# Substitutions in a nanobody directed at an insect chemosensory protein

The nanobody covers a helical stretch and the adjoining loop on a chemosensory protein from Neoptera. The helix presents positively charged side chains beside hydrophobic ones, and the loop offers a proline ring and exposed backbone.

Target sequence: MKSLLILCLVIAAVWARPETYDTRYDDFDAETLVENVRLLKAYGHCFLGTGPCTPEGSDFKKTIPDALRTGCGKCTAKQRHLIRVVVQGFRSKTPDLWQQLVKKEDPNGQYKEIFTRFLNGSD

Starting nanobody: QVQLVESGGGLVQPGGSLRLSCAASGFTISKDFMIWVRQAPGKGPEWIAYILDSGPSTRDDSTKGRFTISRDNAKNTLYLQMTSLKPEDTALYYCARGPSEDDDNLYRGPGTQVTVSS

Backbone model:
Amino acid sequence: MKSLLILCLVIAAVWARPETYDTRYDDFDAETLVENVRLLKAYGHCFLGTGPCTPEGSDFKKTIPDALRTGCGKCTAKQRHLIRVVVQGFRSKTPDLWQQLVKKEDPNGQYKEIFTRFLNGSD
Amino acid sequence: QVQLVESGGGLVQPGGSLRLSCAASGFTISKDFMIWVRQAPGKGPEWIAYILDSGPSTRDDSTKGRFTISRDNAKNTLYLQMTSLKPEDTALYYCARGPSEDDDNLYRGPGTQVTVSS
Repeated sequence: MKSLLILCLVIAAVWARPETYDTRYDDFDAETLVENVRLLKAYGHCFLGTGPCTPEGSDFKKTIPDALRTGCGKCTAKQRHLIRVVVQGFRSKTPDLWQQLVKKEDPNGQYKEIFTRFLNGSD
Repeated sequence: QVQLVESGGGLVQPGGSLRLSCAASGFTISKDFMIWVRQAPGKGPEWIAYILDSGPSTRDDSTKGRFTISRDNAKNTLYLQMTSLKPEDTALYYCARGPSEDDDNLYRGPGTQVTVSS
């Protein structure tokens, strides 16, 4: 009885493993987005909640808090690439919007180290 | 002062067509980033079409080619031609001027209601 209960708990824990984020938009062309500063700013407003979102932008926006807190812990390889490209775009081309995003999502810098480690990593 | 005023909405049967207009003042739309946005009840605002840079309009939208954005630079007016309308297209439609290199603000109009119902 005890051994069966322990086995059931172990099996349940394995099957309850976190899923990846929604992969519907994994083929999104982040490189083209960041090459156009006006379009990049509009996505920045989507993520800030100060402007409308595309369907892709809405999906990305929903993942931002957990990706920040976990250093992209549930990201696919494609999603890690997308996030690194987009973040580098914000930092280099729209630094004011980048600072607003950081203030919104991590005002106390609590996740700065884990997320920076993710940004600087390679797959 | 940037102003955008939409018109052309209304009640239409499924499968019908409408042409929305957006009259702009306080800026020239000819080379600006212009967006049509819709907001259905209980949902967040959604880009449905945009035009970037001057020249021919682009149709990078989520409506699968049923909607076409264009502009008439002489009239300083943005258009949305809507075809094959469905009940799901029922929403408040508004135009917006997207961010520029010199202005991070988004400017929008009050919108025009489109209702698709049999």

Residues are numbered sequentially along each chain, not by an antibody scheme. At the start, the binder's framework Trp47 lies against target Leu39, Ala42, Tyr43 and Pro52 through Thr54. CDR1 meets the helix around target Arg38, and CDR3 gathers around target Lys41. All structures here are computed rather than measured, so every effect on binding is a prediction.

Variant 1. Phe33Leu/Ser100Thr alters a CDR1 ring that rests on target Arg38, Leu39 and Ala42, and a CDR3 serine whose backbone hydrogen-bonds to target Lys41. According to the structural model, the pair increases binding, and it becomes the current lead. Leu33 touches only target Leu39, while Thr100 keeps the backbone bond and reaches target Arg38. Binder Glu101 now lies against target Val37 and forms a salt bridge with Arg38. This charge pairing may explain the gain, though neither substitution can be credited alone.

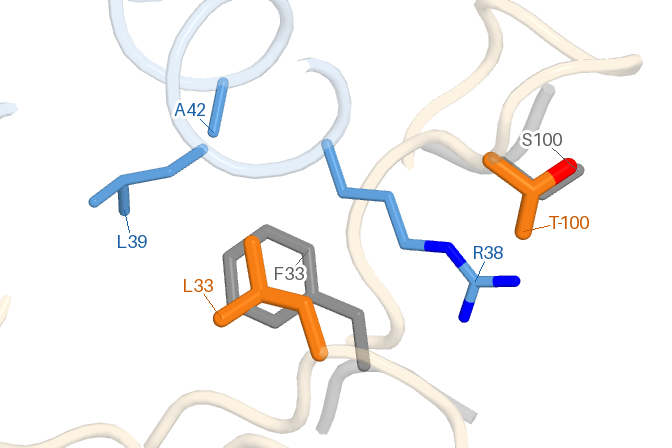
Phe33Leu/Ser100Thr beside target Arg38, Leu39 and Ala42, with old side chains gray, new ones orange and target residues blue. Dashes in these pictures mark polar contacts in a single prediction; the text goes by what most predictions agree on, which may be fewer bonds.

Variant 2. Thr100Ser/Asn105Asp removes the methyl group from the threonine touching target Arg38 and changes a CDR3 asparagine with no stable contact. Its predicted effect, relative to the current lead, is to reduce binding. Ser100 keeps its backbone bond, but both it and binder Glu101 lose target Arg38. Threonine may therefore help position the salt bridge, although the added charge could also matter.

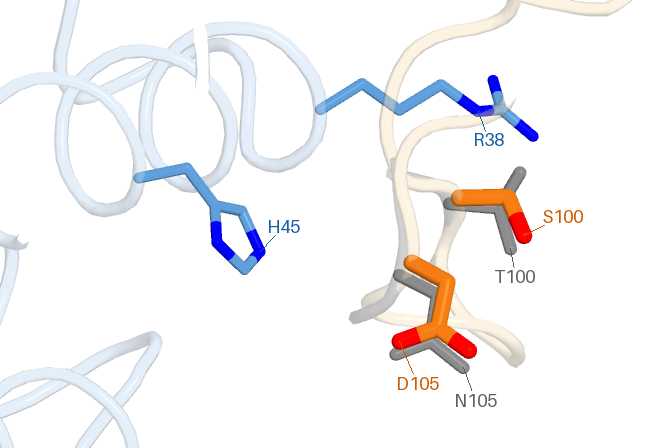
Thr100Ser/Asn105Asp with target Arg38 and His45.

Variant 3. Arg59Val/Glu101Trp replaces a CDR2 arginine lacking a steady partner and the glutamate paired with target Arg38. The modelled hold on the target is looser. Trp101 still touches target Val37 but cannot form a salt bridge. Binder Asp32 also loses its bridge to target Arg38, and a new one from binder Asp53 apparently does not compensate.

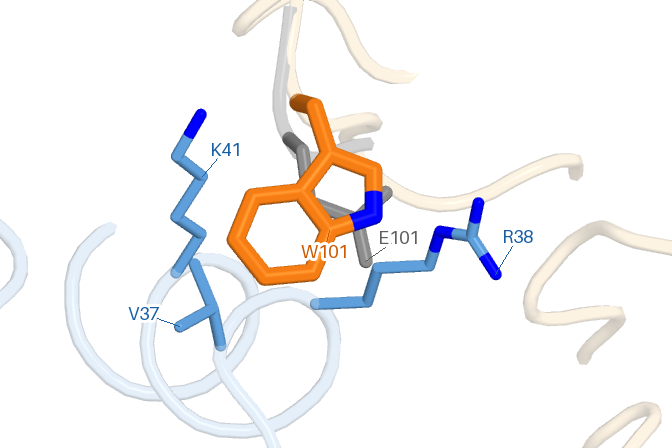
Glu101Trp with target Val37, Arg38 and Lys41.

Variant 4. Thr100Ala/Glu101Tyr changes both CDR3 residues that lie against target Arg38. Compared with the current lead, this binder shows a large loss of predicted affinity. Both positions retain only their backbone bonds to target Lys41, and binder Arg97 now sits near target Arg38. An attraction has probably given way to a repulsion.

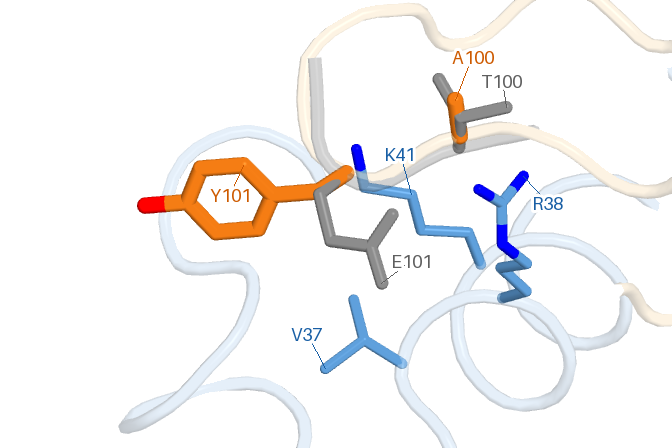
Thr100Ala/Glu101Tyr with target Val37, Arg38 and Lys41.

Variant 5. Tyr50Ala/Thr100Trp trims a CDR2 tyrosine resting on target Leu39 and enlarges the threonine beside target Arg38. Against the current lead, the computed result is worse. The binder shifts, both new residues meet target Pro52, and binder Leu33 leaves target Leu39. Either the missing ring or the added bulk could drive the movement.

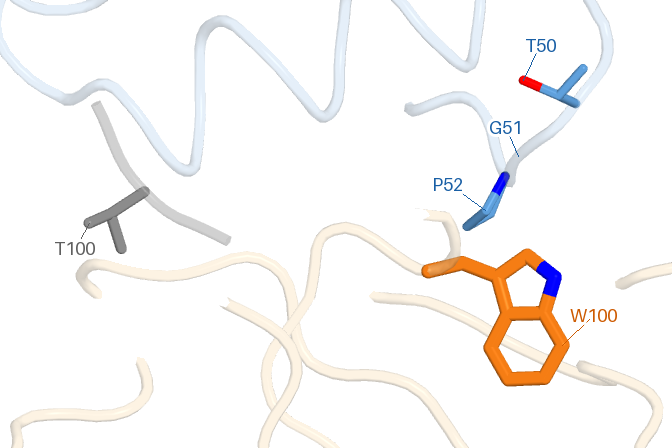
Thr100Trp with target Thr50, Gly51 and Pro52, the old binder overlaid on the new pose.

Variant 6. Arg59Gln/Pro99Val changes the unengaged arginine and a CDR3 proline seated on target Lys41 and Ala42. The model indicates that binding decreases sharply. No reliable arrangement of the complex emerges, so new contacts cannot be assigned. Proline restricts the backbone and may hold CDR3 in a shape that fits the helix.

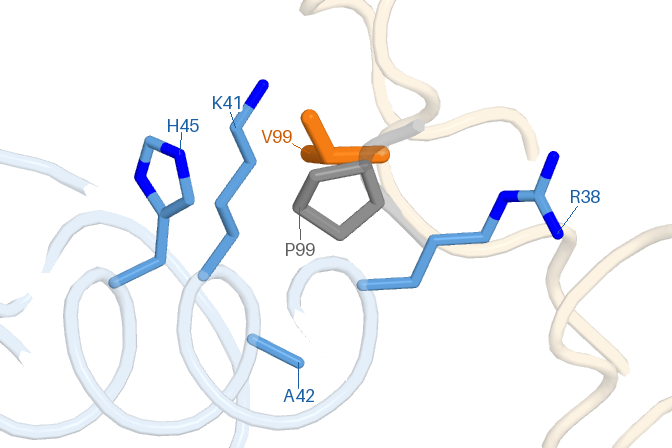
Pro99Val with target Arg38, Lys41, Ala42 and His45.

Variant 7. Thr100Glu/Glu101Gly, at the two CDR3 positions touching target Arg38, moves the acidic side chain back one place. The expected effect is to reduce binding relative to the current lead. Glu100 takes over the salt bridge, but Gly101 loses target Val37, and binder Arg97 approaches the like charge of target Arg38. A salt bridge alone seems insufficient, and glycine may also loosen the loop.

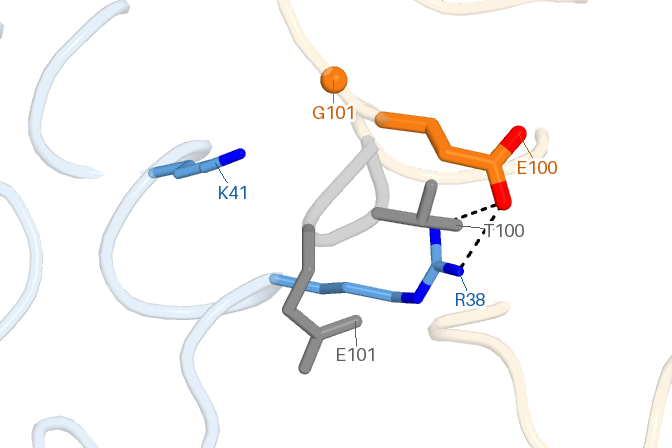
Thr100Glu/Glu101Gly with target Arg38 and Lys41, the old binder overlaid on the new pose.

Variant 8. Asp32Thr/Glu101Phe exchanges the two acidic residues paired with target Arg38 for neutral ones. The predicted hold is much looser, and the binder cannot be placed with confidence. Leaving that arginine without either partner is a plausible cause.

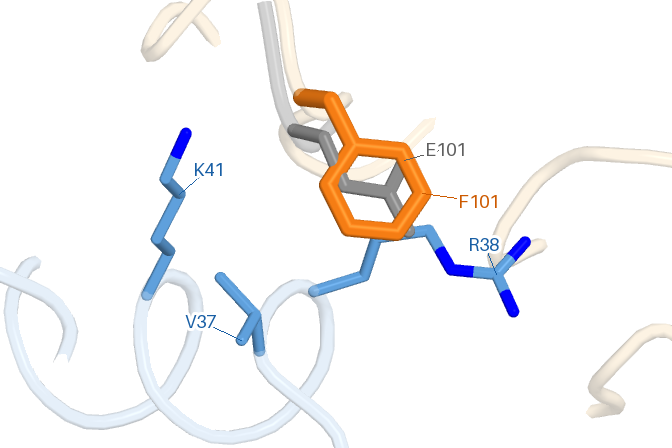
Glu101Phe with target Val37, Arg38 and Lys41.

Variant 9. Leu33Val/Thr100Glu shortens the leucine on target Leu39 and puts a charge in place of the threonine on target Arg38. Computed affinity falls far below that of the current lead, with no dependable structure. Glu100 allows a defined complex in variant 7, which casts suspicion on the shorter valine, although here Glu100 also adjoins an acidic Glu101.

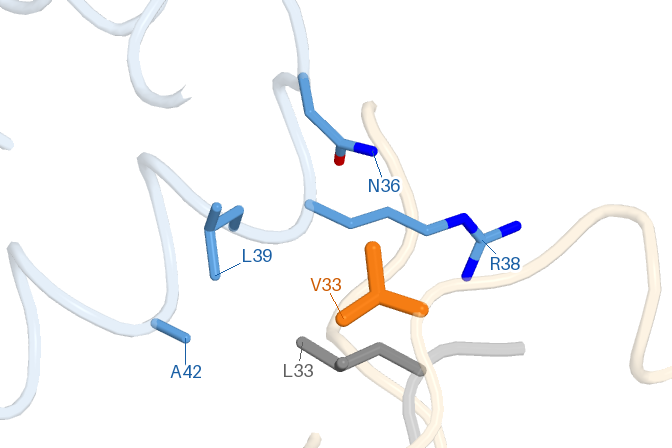
Leu33Val with target Asn36, Arg38, Leu39 and Ala42.

Variant 10. Arg59Leu/Pro99Asn replaces the arginine that has no steady contact and the proline on target Lys41 and Ala42. The prediction is far worse than for the current lead, and the binding geometry is unresolved. Since variant 3 keeps a defined interface without Arg59, loss of the proline is the likelier cause.

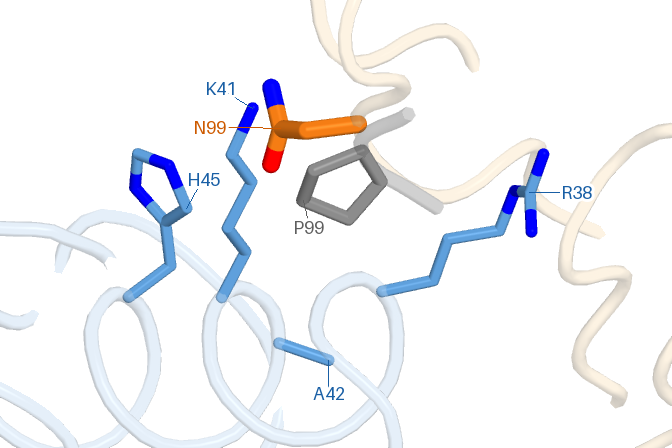
Pro99Asn with target Arg38, Lys41, Ala42 and His45.

Variant 11. Leu33Val/Glu101Leu alters the leucine touching target Leu39 and the glutamate spanning target Val37 and Arg38. According to the model, binding decreases greatly, and no trustworthy placement is found. Leu101 cannot pair with a charge, and Val33 may fall short of its hydrophobic partner.

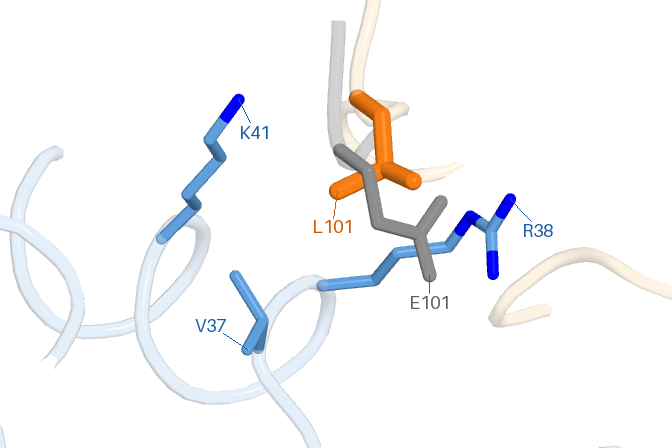
Glu101Leu with target Val37, Arg38 and Lys41.

Variant 12. Leu33Asp/Asp102Leu changes the leucine on target Leu39 and a CDR3 aspartate that only grazes target Lys41. The pair is predicted to reduce binding severely, and its contacts are uncertain. A carboxylate would probably be costly to bury against target Leu39, though the second substitution may contribute.

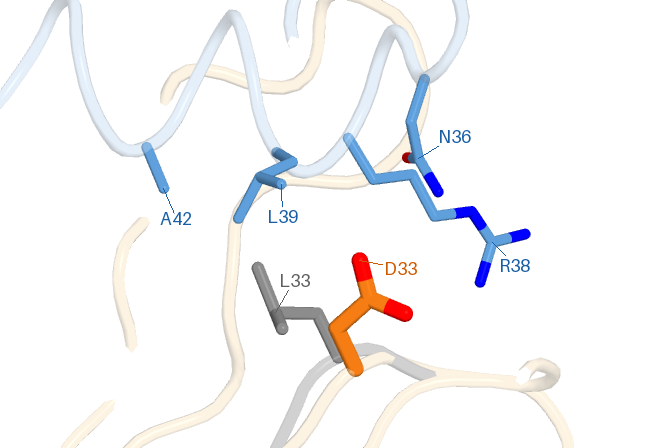
Leu33Asp with target Asn36, Arg38, Leu39 and Ala42, the variant overlaid on the earlier design's pose.

Variant 13. Gly55Leu/Leu106Phe adds a side chain at a CDR2 position without stable contacts and enlarges a CDR3 leucine touching target Pro52. The modelled hold is tighter, and both substitutions join the current lead. Leu55 reaches target Asn36, while Phe106 spreads across target Ala42, His45, Gly51 and Pro52. The ring plausibly fills space between helix and loop, but its share of the gain is not isolated.

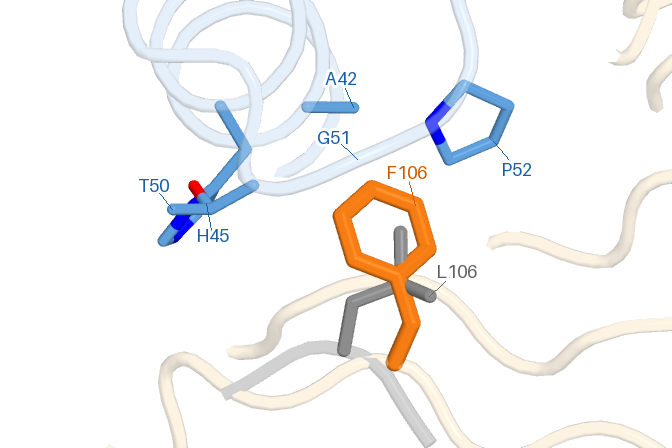
Leu106Phe with target Ala42, His45, Thr50, Gly51 and Pro52.

Variant 14. Asp32Glu/Pro99Glu lengthens the CDR1 partner of target Arg38 and replaces the proline on target Lys41 and Ala42. In comparison with the current lead, predicted affinity drops steeply, and the complex is poorly defined. Extra negative charge near the basic helix apparently cannot stand in for proline, and the longer Glu32 may also fit badly.

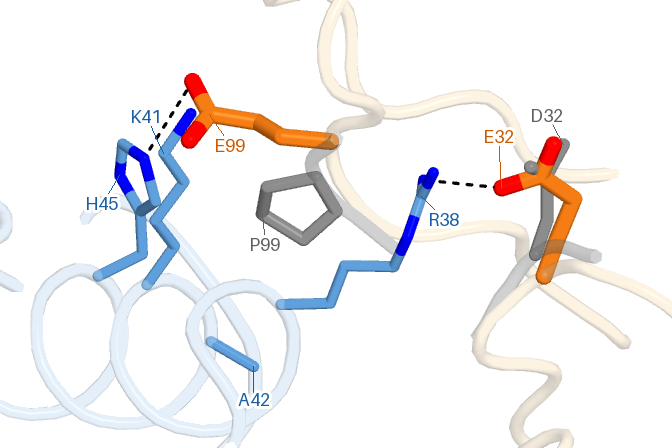
Asp32Glu/Pro99Glu with target Arg38, Lys41, Ala42 and His45.

Variant 15. Leu33Asp/Phe106Leu puts an acid at the position touching target Leu39 and reverts the ring lying between target His45 and Pro52. The computed outcome is far worse than the current lead, with no reliable binding mode. As in variant 12, a charge probably suits this hydrophobic spot poorly, and the smaller Leu106 likely covers less surface.

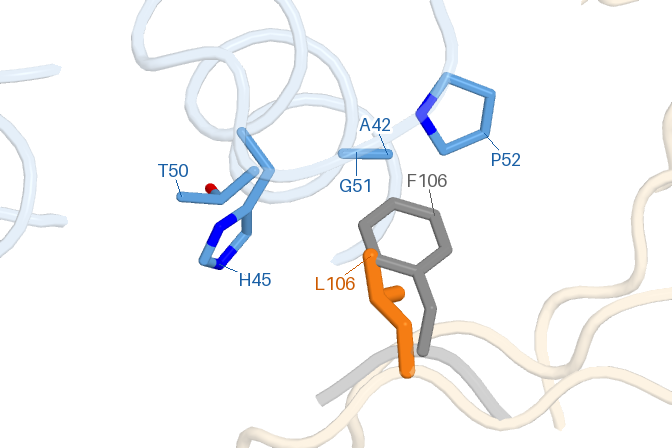
Phe106Leu with target Ala42, His45, Gly51 and Pro52, the variant overlaid on the earlier design's pose.

Variant 16. Pro56Ile/Ser57Tyr changes two CDR2 residues, neither in steady contact with the target. The structural model indicates increased binding, and both are carried forward. Tyr57 lies against target Thr54 and Glu56 and hydrogen-bonds to the latter, while Ile56 makes no lasting contact. The tyrosine probably extends the interface, although removing the proline may help it reach.

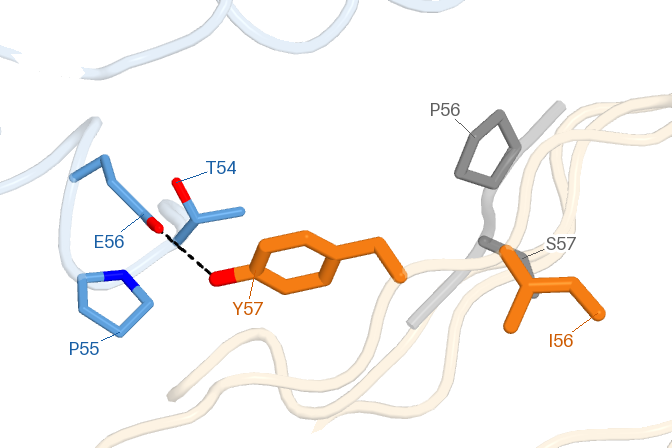
Pro56Ile/Ser57Tyr with target Thr54, Pro55 and Glu56.

Variant 16 is the best design overall and is predicted to bind far better than the starting nanobody. It carries Phe33Leu/Gly55Leu/Pro56Ile/Ser57Tyr/Ser100Thr/Leu106Phe. In this complex, binder Leu55 rests on target Thr32, and binder Arg59 touches target Pro55.

Final sequence: QVQLVESGGGLVQPGGSLRLSCAASGFTISKDLMIWVRQAPGKGPEWIAYILDSLIYTRDDSTKGRFTISRDNAKNTLYLQMTSLKPEDTALYYCARGPTEDDDNFYRGPGTQVTVSS

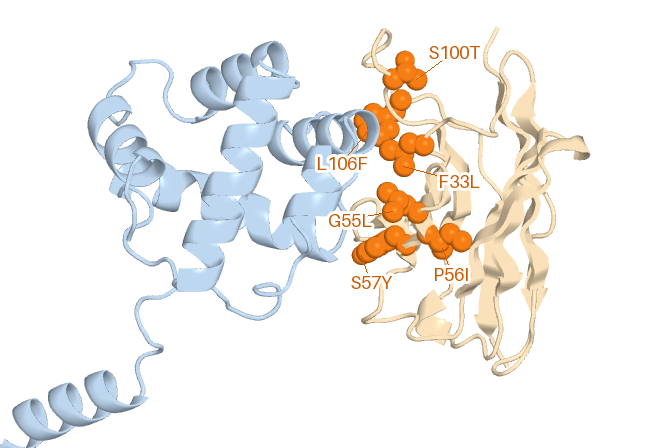
The whole final complex, with the target pale blue, the binder pale orange and side chains that differ from the start as orange spheres.

The predictions favor a binder that meets the target's basic helix with well-placed acids: Asp32 and Glu101 for target Arg38, and Asp104 for target Lys41. Binder Pro99 and Thr100 appear to support this arrangement, while Leu33 and Tyr50 cover hydrophobic target Leu39. Along the target's loop, the favored side chains are aromatic: Trp47, which is never varied, Phe106 around target Pro52, and Tyr57 beside target Thr54 and Glu56.

The predictions argue against replacing binder Pro99, removing the charge at position 101, exchanging Thr100 for a smaller, bulky or acidic residue, and placing valine or aspartate at position 33. Because every variant changes two residues, these preferences for single positions remain inferences.